Interviewer: The target is the ECF RNA polymerase sigma factor SigW, from Bacillales: MDEITFDQISTASSEEIINEAIKEYGKEILQLVYSYVKNRAAAEDLTQEIFIKCYKSLHTYKQKSTFRTWLWRIAINHSKDYLKSWHYKNIVLAIEEPFLHEDSNIALEKSIIQKDEDEELAAVVMKLPVIYREVIYLYYFQELSIREIAATLMKNESTIKTRLKRAKELLKESLEG

The starting design is a 65-residue minibinder: MSEEQRKKLEEGFDIAMQYLEGAKGDEDKEGFQKIYDLIAKKAEEYGMSEYFSEQMAKILKRFEQ

Predicted structure:
Amino acid sequence: MDEITFDQISTASSEEIINEAIKEYGKEILQLVYSYVKNRAAAEDLTQEIFIKCYKSLHTYKQKSTFRTWLWRIAINHSKDYLKSWHYKNIVLAIEEPFLHEDSNIALEKSIIQKDEDEELAAVVMKLPVIYREVIYLYYFQELSIREIAATLMKNESTIKTRLKRAKELLKESLEG
Amino acid sequence: MSEEQRKKLEEGFDIAMQYLEGAKGDEDKEGFQKIYDLIAKKAEEYGMSEYFSEQMAKILKRFEQ
Repeated sequence: MDEITFDQISTASSEEIINEAIKEYGKEILQLVYSYVKNRAAAEDLTQEIFIKCYKSLHTYKQKSTFRTWLWRIAINHSKDYLKSWHYKNIVLAIEEPFLHEDSNIALEKSIIQKDEDEELAAVVMKLPVIYREVIYLYYFQELSIREIAATLMKNESTIKTRLKRAKELLKESLEG
Repeated sequence: MSEEQRKKLEEGFDIAMQYLEGAKGDEDKEGFQKIYDLIAKKAEEYGMSEYFSEQMAKILKRFEQ
């Protein structure tokens, strides 16, 4: 009941499929996107764009994976494209003007960190390279198996295991000082 | 440059290294090269090419296996 099936896709219009996808996955996609960008307004905009991409790309779905996995790939790829533009801008600011106290990335990070320990953990996670952040989220918060994560990210299971191990090591190092 | 200025520059480079590691793991060659060229140039300008090379070697070593 919670997943869109291949039978539904083959018998329903593209509009019907997208409406059902929004109902079944809309909240979960928003949470996934937020785990990448950590900005509520951006996450909402990206989520809308993801479902538009889903609609426009539905004819390319070859049923080689579940519909959910295919949709997650669209969501993740679109979130990463957004992050590339955002990261480039903030890297330029950090490198070109290293002595400014209020660049957008560093200033925002300090604002977040001044709260409690739970907010400190979130800030530490956001400092991880995206390839480690995403496997932590998919494994611990969405409770996907290693195999499901590998299928979603189109990587080998061994790569996922290595990234999870490295992500936990990096988190431990950051939290212990 | 002062020790404080060097530490601030190292923090900026560390942010860039994080993004380069992600781009390498995602096999984003265009994004990687764009940021790599920017940082390499800035490291030379500030006399920090050795720091940059050391940090880059650490990242690249993680992907040789």

Where do they meet?

Designer: The binder's first two helices lie against target His87, Tyr88, Ile91, Ile95 and Pro98. Its two aspartates near the first loop pair with Lys80 and Lys84, and its third helix reaches Ile131. Here, residues numbered above 65 are the target's, and the rest are the binder's. All structures and binding effects are computed, and none has been checked by experiment.

Interviewer: We compare each mutant with the parent, the best design so far. Take Lys8→Met with Glu21→Gln. Lys8 grazes Pro98, while Glu21 rests on Pro129 and hydrogen-bonds to Tyr132. Is the predicted effect enhancing, neutral or detrimental?

Designer: Detrimental, with no reliable pose. Glutamine may be a poorer partner for the Tyr132 hydroxyl, but I cannot separate the edits.

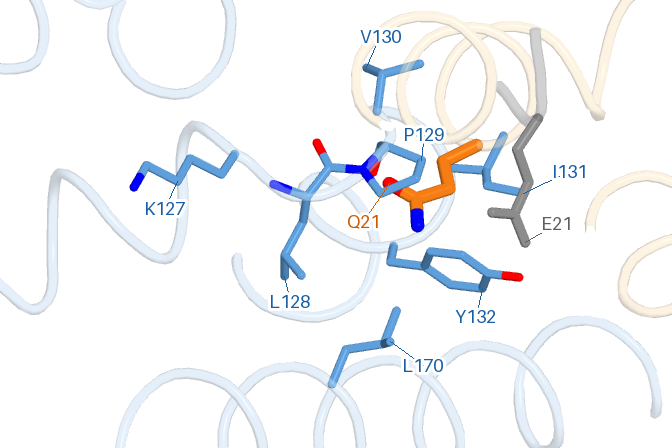
Glu21→Gln overlaid on the parent's pose near Pro129 and Tyr132, with the old side chain gray, the new one orange and target residues blue. Here and below, any dashes link polar atoms that lie close in one sampled model; the text counts only contacts that most of the models share.

Interviewer: Consider Lys8→Leu, Gln18→Phe and Tyr46→Phe. Gln18 hydrogen-bonds to the Lys127 backbone, and the other two touch Pro98. My colleague expects poorer binding. Do you?

Designer: Yes, the prediction is poorer, and the placement uncertain. Phenylalanine cannot supply Gln18's hydrogen bond, which might contribute.

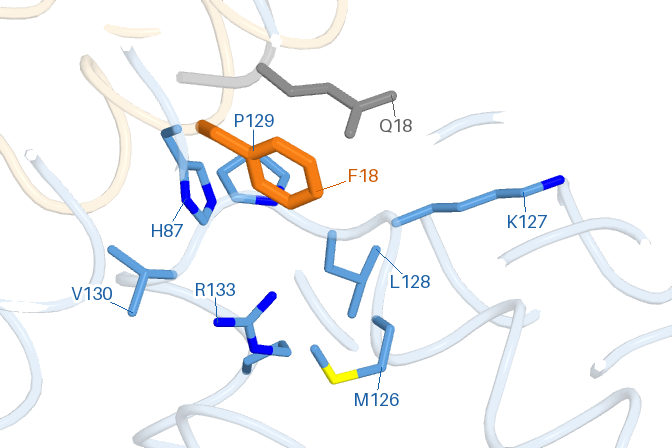
Gln18→Phe overlaid on the parent's pose near His87 and Lys127.

Interviewer: Leu9 sits against Pro98 and Phe99, and Phe63 against Ile131. Are Leu9→Trp and Phe63→Pro tolerated together?

Designer: No, predicted affinity falls and no convincing complex forms. Tryptophan may be too bulky, or proline may disturb the end of helix 3 while removing an aromatic contact.

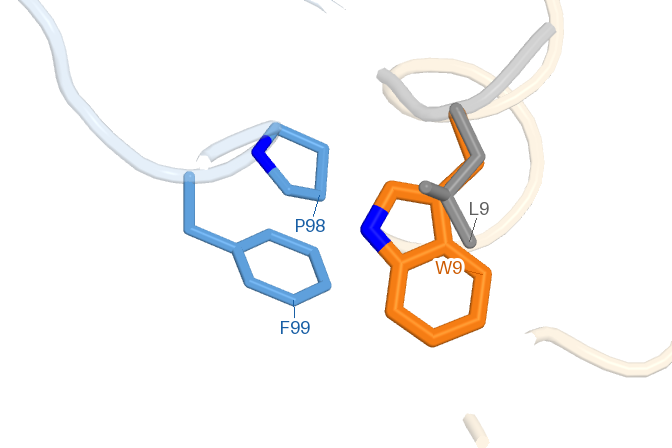
Leu9→Trp overlaid on the parent's pose beside Pro98 and Phe99.

Interviewer: Gln5 touches Phe99, Lys34 lies on Tyr88, and Arg62 is near the like-charged Arg166. Would Gln5→Asn, Lys34→Met and Arg62→Gln be a step backward?

Designer: Yes, modelled binding worsens, without a dependable pose. Removing a repulsion sounds helpful, but any benefit may be outweighed by altered packing on the two target rings.

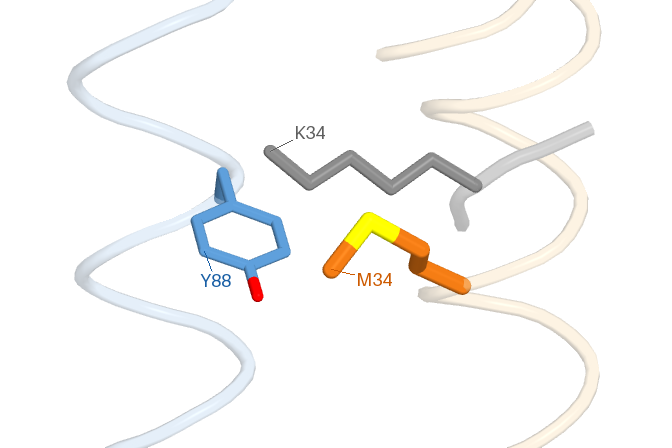
Lys34→Met beside target Tyr88.

Interviewer: Weaker or stronger with Lys8→Asp and Arg62→Tyr, replacing the positive charges near Pro98 and Arg166?

Designer: Weaker, by prediction, and the docking is unresolved. Aspartate is a poor helix former, though the contacts don't show which edit matters.

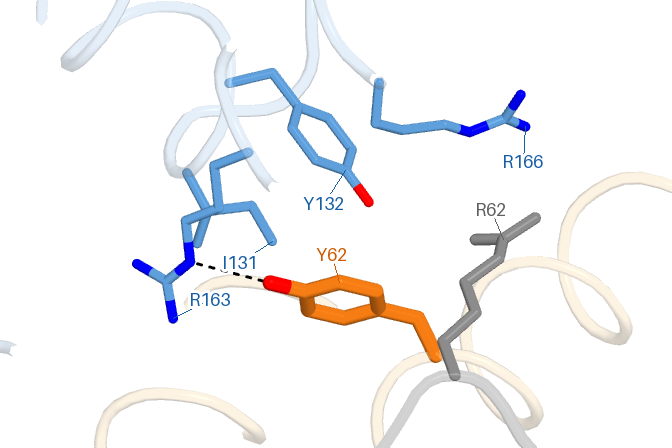
Arg62→Tyr near Tyr132, Arg163 and Arg166.

Interviewer: How would you classify Leu9→Met, at the Pro98 and Phe99 contact, combined with Arg62→Gln, next to Arg166?

Designer: Detrimental in the model, with no trustworthy arrangement. Methionine keeps the hydrophobic character but is more flexible, so leucine's branched shape may matter.

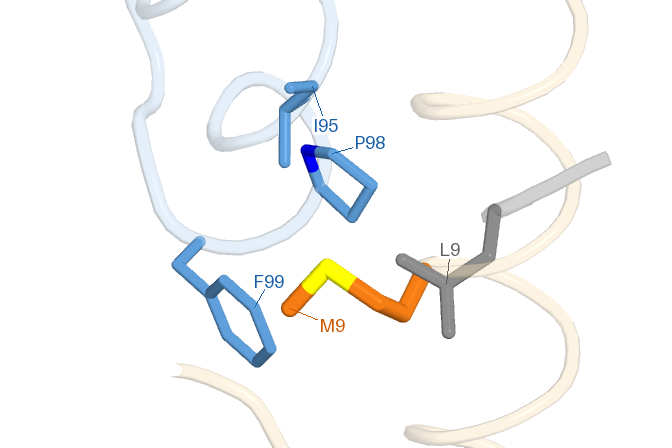
Leu9→Met near Ile95, Pro98 and Phe99.

Interviewer: In the loop, Glu27 brushes Lys155 and Asp28 forms a salt bridge with Lys84. My colleague suspects Glu27→Asp with Asp28→Asn binds less well. Your opinion?

Designer: The prediction agrees, and gives no clear pose. One edit shortens an acid and the other neutralizes one, so both could loosen the hold on these lysines.

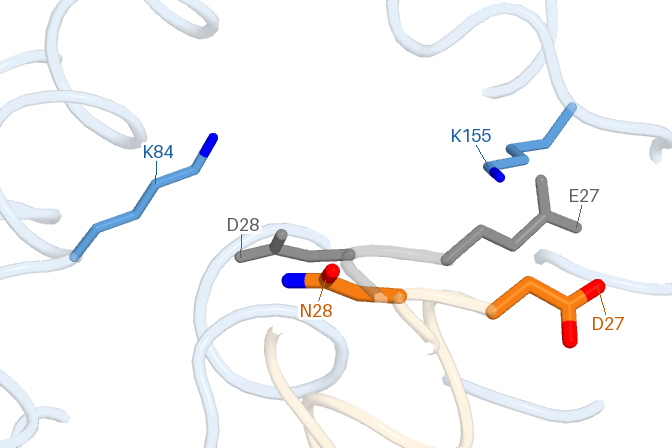
Glu27→Asp and Asp28→Asn with Lys84 and Lys155.

Interviewer: Gln5 meets Phe99, and Asp26 pairs with Lys80 but also sits near Glu134. Can the binder take Gln5→His and Asp26→Thr without loss?

Designer: No, expected affinity drops and the binder finds no settled position. Losing the Lys80 salt bridge may cost more than escaping Glu134 saves.

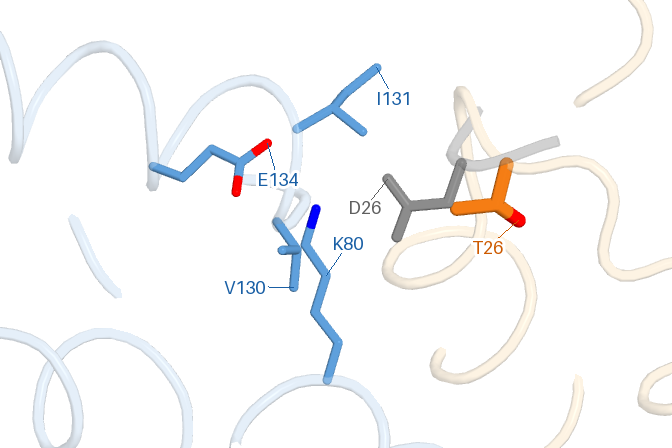
Asp26→Thr near Lys80 and Glu134.

Interviewer: Would Glu21→Arg with Asp26→Ser, replacing the partners of Tyr132 and Lys80, set us back?

Designer: Yes, computed binding worsens and the pose is doubtful. Two acids disappear and a positive charge arrives near a lysine- and arginine-rich surface, a plausible mismatch.

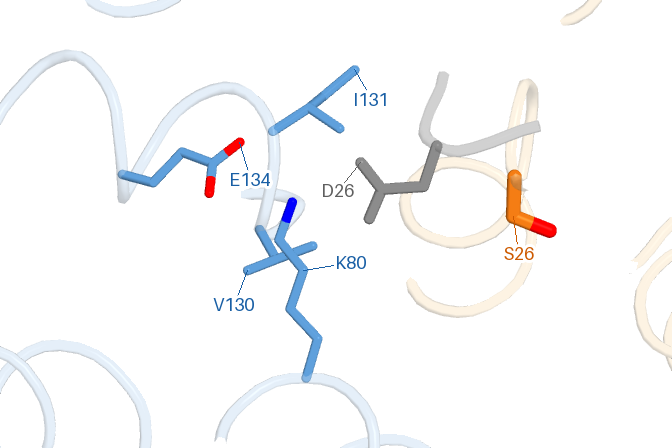
Asp26→Ser overlaid on the parent's pose near Lys80 and Glu134.

Interviewer: Lys42 lies against Ile95 and Glu96. Pair Lys42→Glu with Glu21→Ser, at the Tyr132 contact. Weaker or stronger?

Designer: Predicted weaker, with no credible docking. Serine may not reach Tyr132, and the new glutamate could repel Glu96.

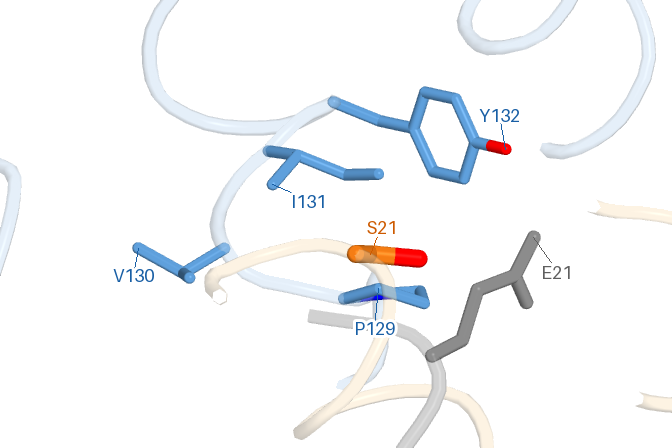
Glu21→Ser overlaid on the parent's pose near Pro129 and Tyr132.

Interviewer: Classify Lys8→Glu, Glu21→Gln and Lys34→Arg, whose original residues touch Pro98, Tyr132 and Tyr88, respectively.

Designer: Computed as detrimental, again without a firm pose. Every mutant replacing Glu21 has lost ground, suggesting its carboxylate helps this parent, but each carries other edits.

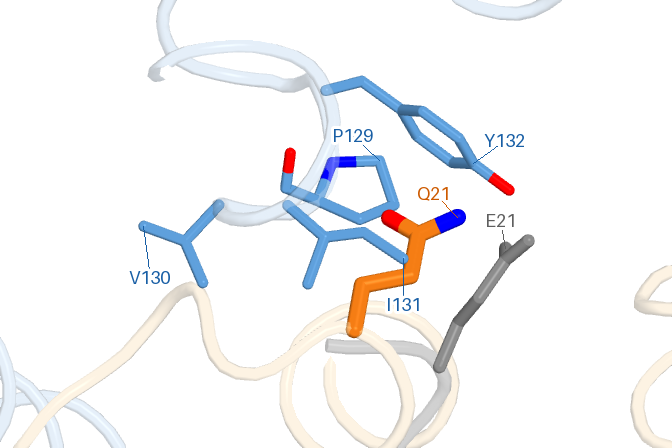
Glu21→Gln overlaid on the parent's pose near Pro129 and Tyr132.

Interviewer: Gly22 only skims Pro129, Val130 and Ile131, while Asp28 pairs with Lys84. Is my colleague right that Gly22→Arg with Asp28→Asn should bind more poorly?

Designer: Yes, according to the model, which cannot place it reliably. A long positive side chain near Lys84, together with a lost salt bridge, is a likely explanation.

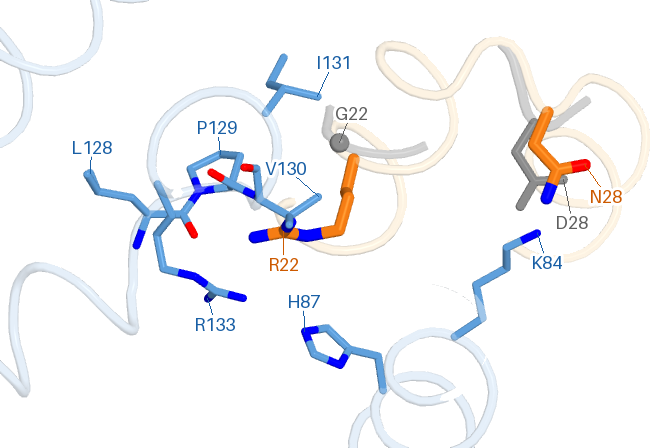
Gly22→Arg and Asp28→Asn near Lys84, Pro129 and Val130.

Interviewer: Are Gln18→Lys, Tyr19→Ser and Lys42→His tolerated? Gln18 bonds to the Lys127 backbone, Tyr19 covers His87 and Ile91, and Lys42 meets Ile95 and Glu96.

Designer: No, predicted affinity declines and the binding mode is unclear. I suspect the loss of Tyr19's ring, since serine covers far less surface.

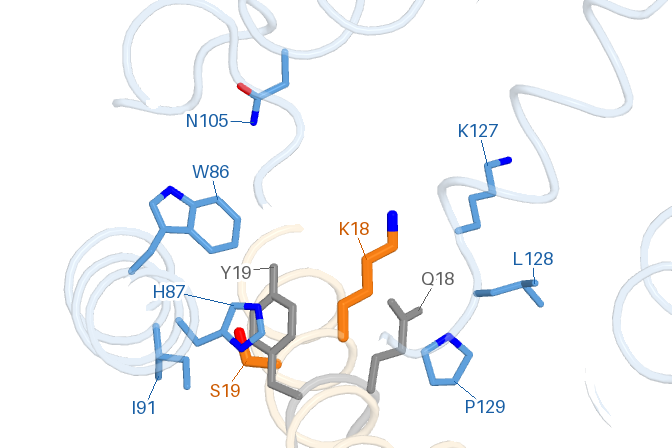
Tyr19→Ser and Gln18→Lys near His87, Ile91 and Lys127.

Interviewer: Ile15 contacts Ile106, Ile35 contacts Tyr88 and Ile91, and Tyr46 contacts Pro98. Would Ile15→His, Ile35→Val and Tyr46→Trp be a step backward?

Designer: No, a large predicted step forward, and this becomes the parent. His15 nestles against Trp86 and Asn90 and hydrogen-bonds to His87. Val35 keeps Tyr88, while Trp46 and Ile39 meet Ile95. Lys8 gains a bond to the His101 backbone, and Gln18 trades Lys127 for His87, though Leu9 leaves Phe99 and Tyr19 leaves Ile91. Histidine probably suits its partly polar surroundings by both packing and bonding, but the credit belongs to the trio.

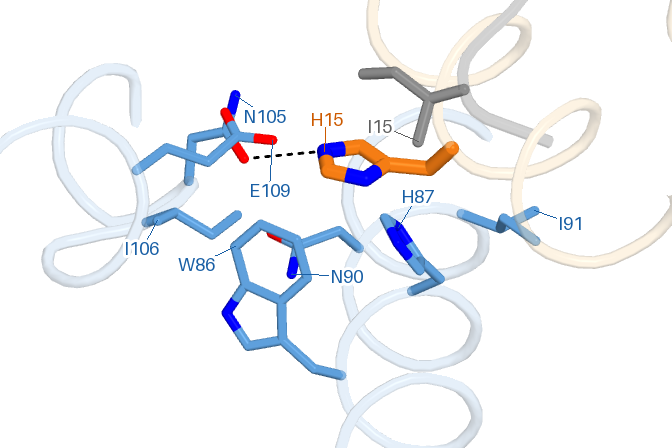
Ile15→His among Trp86, His87, Asn90 and Ile106.

Interviewer: Lys8 now bonds to the His101 backbone, and Glu11 hardly reaches Asn105. Weaker or stronger with Lys8→Met and Glu11→Ile?

Designer: Stronger in the model, so both are carried forward. Met8 settles on Ile106, while Ile11 makes no lasting contact. Leu38 gains Ile95, and Trp46 gains Pro98. Nonpolar packing may be worth more here than an exposed hydrogen bond. Met8 appeared earlier in a weaker mutant, so its value may depend on the accompanying residues.

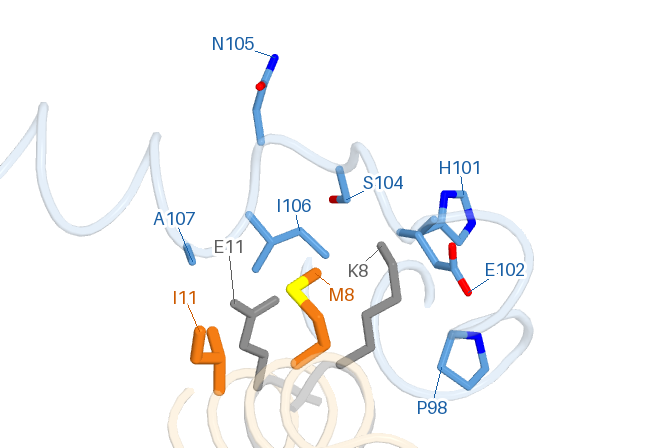
Lys8→Met and Glu11→Ile near His101, Asn105 and Ile106.

Interviewer: Glu4 only grazes Glu102, as Glu27 does Lys155. Are Glu4→Arg and Glu27→Ala enhancing, neutral or detrimental?

Designer: Strongly detrimental, by prediction. Arg4 merely skirts Glu102 and Asp103, and Ala27 has no stable partner. Met8 picks up Leu108, but Leu9 and Leu38 both lose Ile95. That lost packing and the missing acid near Lys155 may contribute, though the edited residues' faint contacts hardly explain so large a drop.

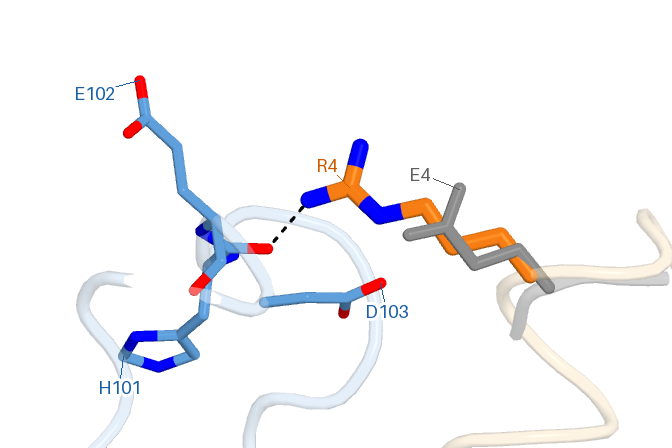
Glu4→Arg near Glu102 and Asp103.

Interviewer: Gly22 barely reaches Val130 and Ile131. Arg62 rests on Tyr132, its backbone bonded to Arg166. My colleague expects poorer binding from Gly22→Val with Arg62→Asn. Do you agree?

Designer: No, predicted binding is stronger, making this the parent. Val22 fits against Lys80, Lys84 and Val130. Asn62 stays on Tyr132 and bonds to it through the backbone. Tyr19 gains Tyr88, Glu27 forms a salt bridge with Lys155, and Asp26 clears Glu134, although Gly25 loses its bond to Arg163. Valine plausibly fills a gap without arginine's length or charge, but neither edit is seen alone.

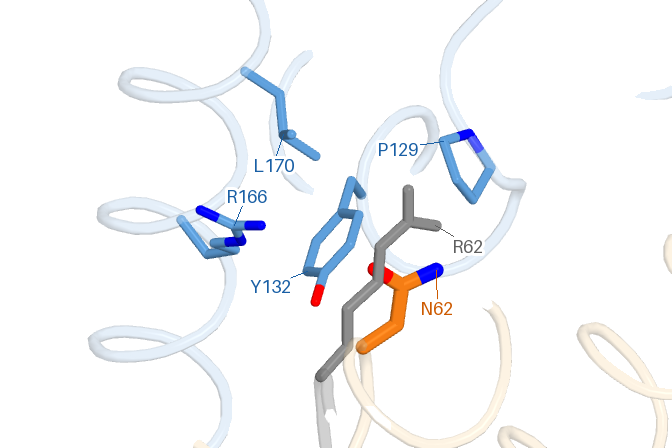
Arg62→Asn near Tyr132 and Arg166.

Interviewer: With Glu27 paired to Lys155 and Trp46 just brushing Pro98, are Glu27→Lys and Trp46→Leu tolerated?

Designer: No, predicted affinity falls sharply, and no secure pose remains. Lysine probably turns an attraction into a repulsion, consistent with the other losses involving Glu27. Removing the large tryptophan could also matter.

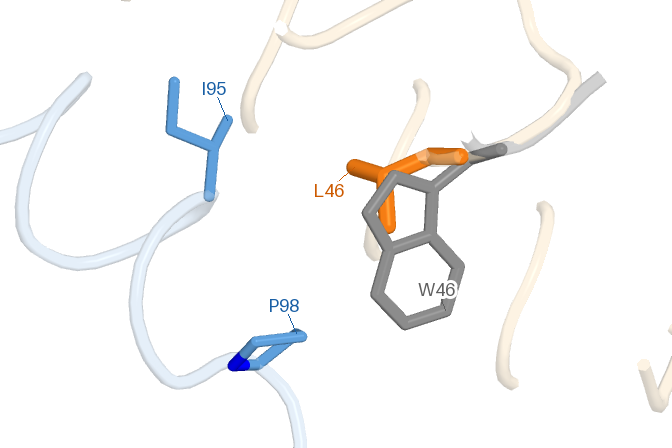
Trp46→Leu overlaid on the parent's pose near Ile95 and Pro98.

Interviewer: Which design comes out best?

Designer: The one carrying Lys8→Met, Glu11→Ile, Ile15→His, Gly22→Val, Ile35→Val, Tyr46→Trp and Arg62→Asn. It is predicted to bind far better than the start, with a confidently modelled interface: MSEEQRKMLEIGFDHAMQYLEVAKGDEDKEGFQKVYDLIAKKAEEWGMSEYFSEQMAKILKNFEQ

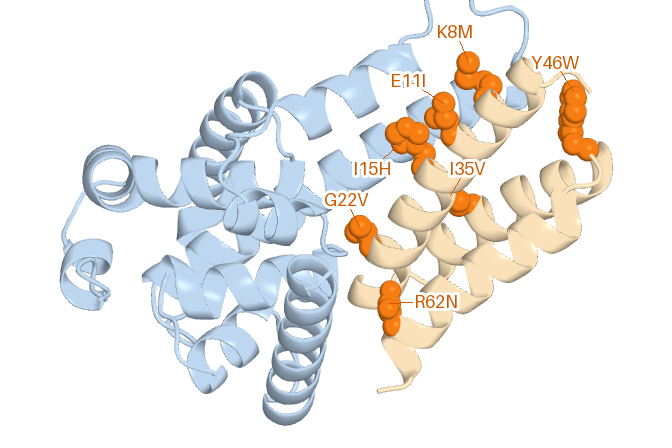
The final complex, with the target pale blue, the binder pale orange and the changed side chains as orange spheres.

Interviewer: What does this target want from a binder?

Designer: The predictions favor nonpolar side chains at binder positions 8, 9, 11, 38 and 39, covering Ile95, Pro98 and Ile106. Along the target helix, they favor His15 bonding to His87, Tyr19 against His87 and Tyr88, and a compact valine at 35. Val22 fills the space by Val130, while neutral Asn62 and aromatic Phe63 meet Tyr132 and Ile131. Asp26, Glu27 and Asp28 pair with Lys80, Lys155 and Lys84, respectively.

They disfavor removing those acids, adding positive charge nearby, replacing Glu21 or shrinking Tyr19. Since every mutant combines edits, these preferences are firmer for the combinations than for any single residue.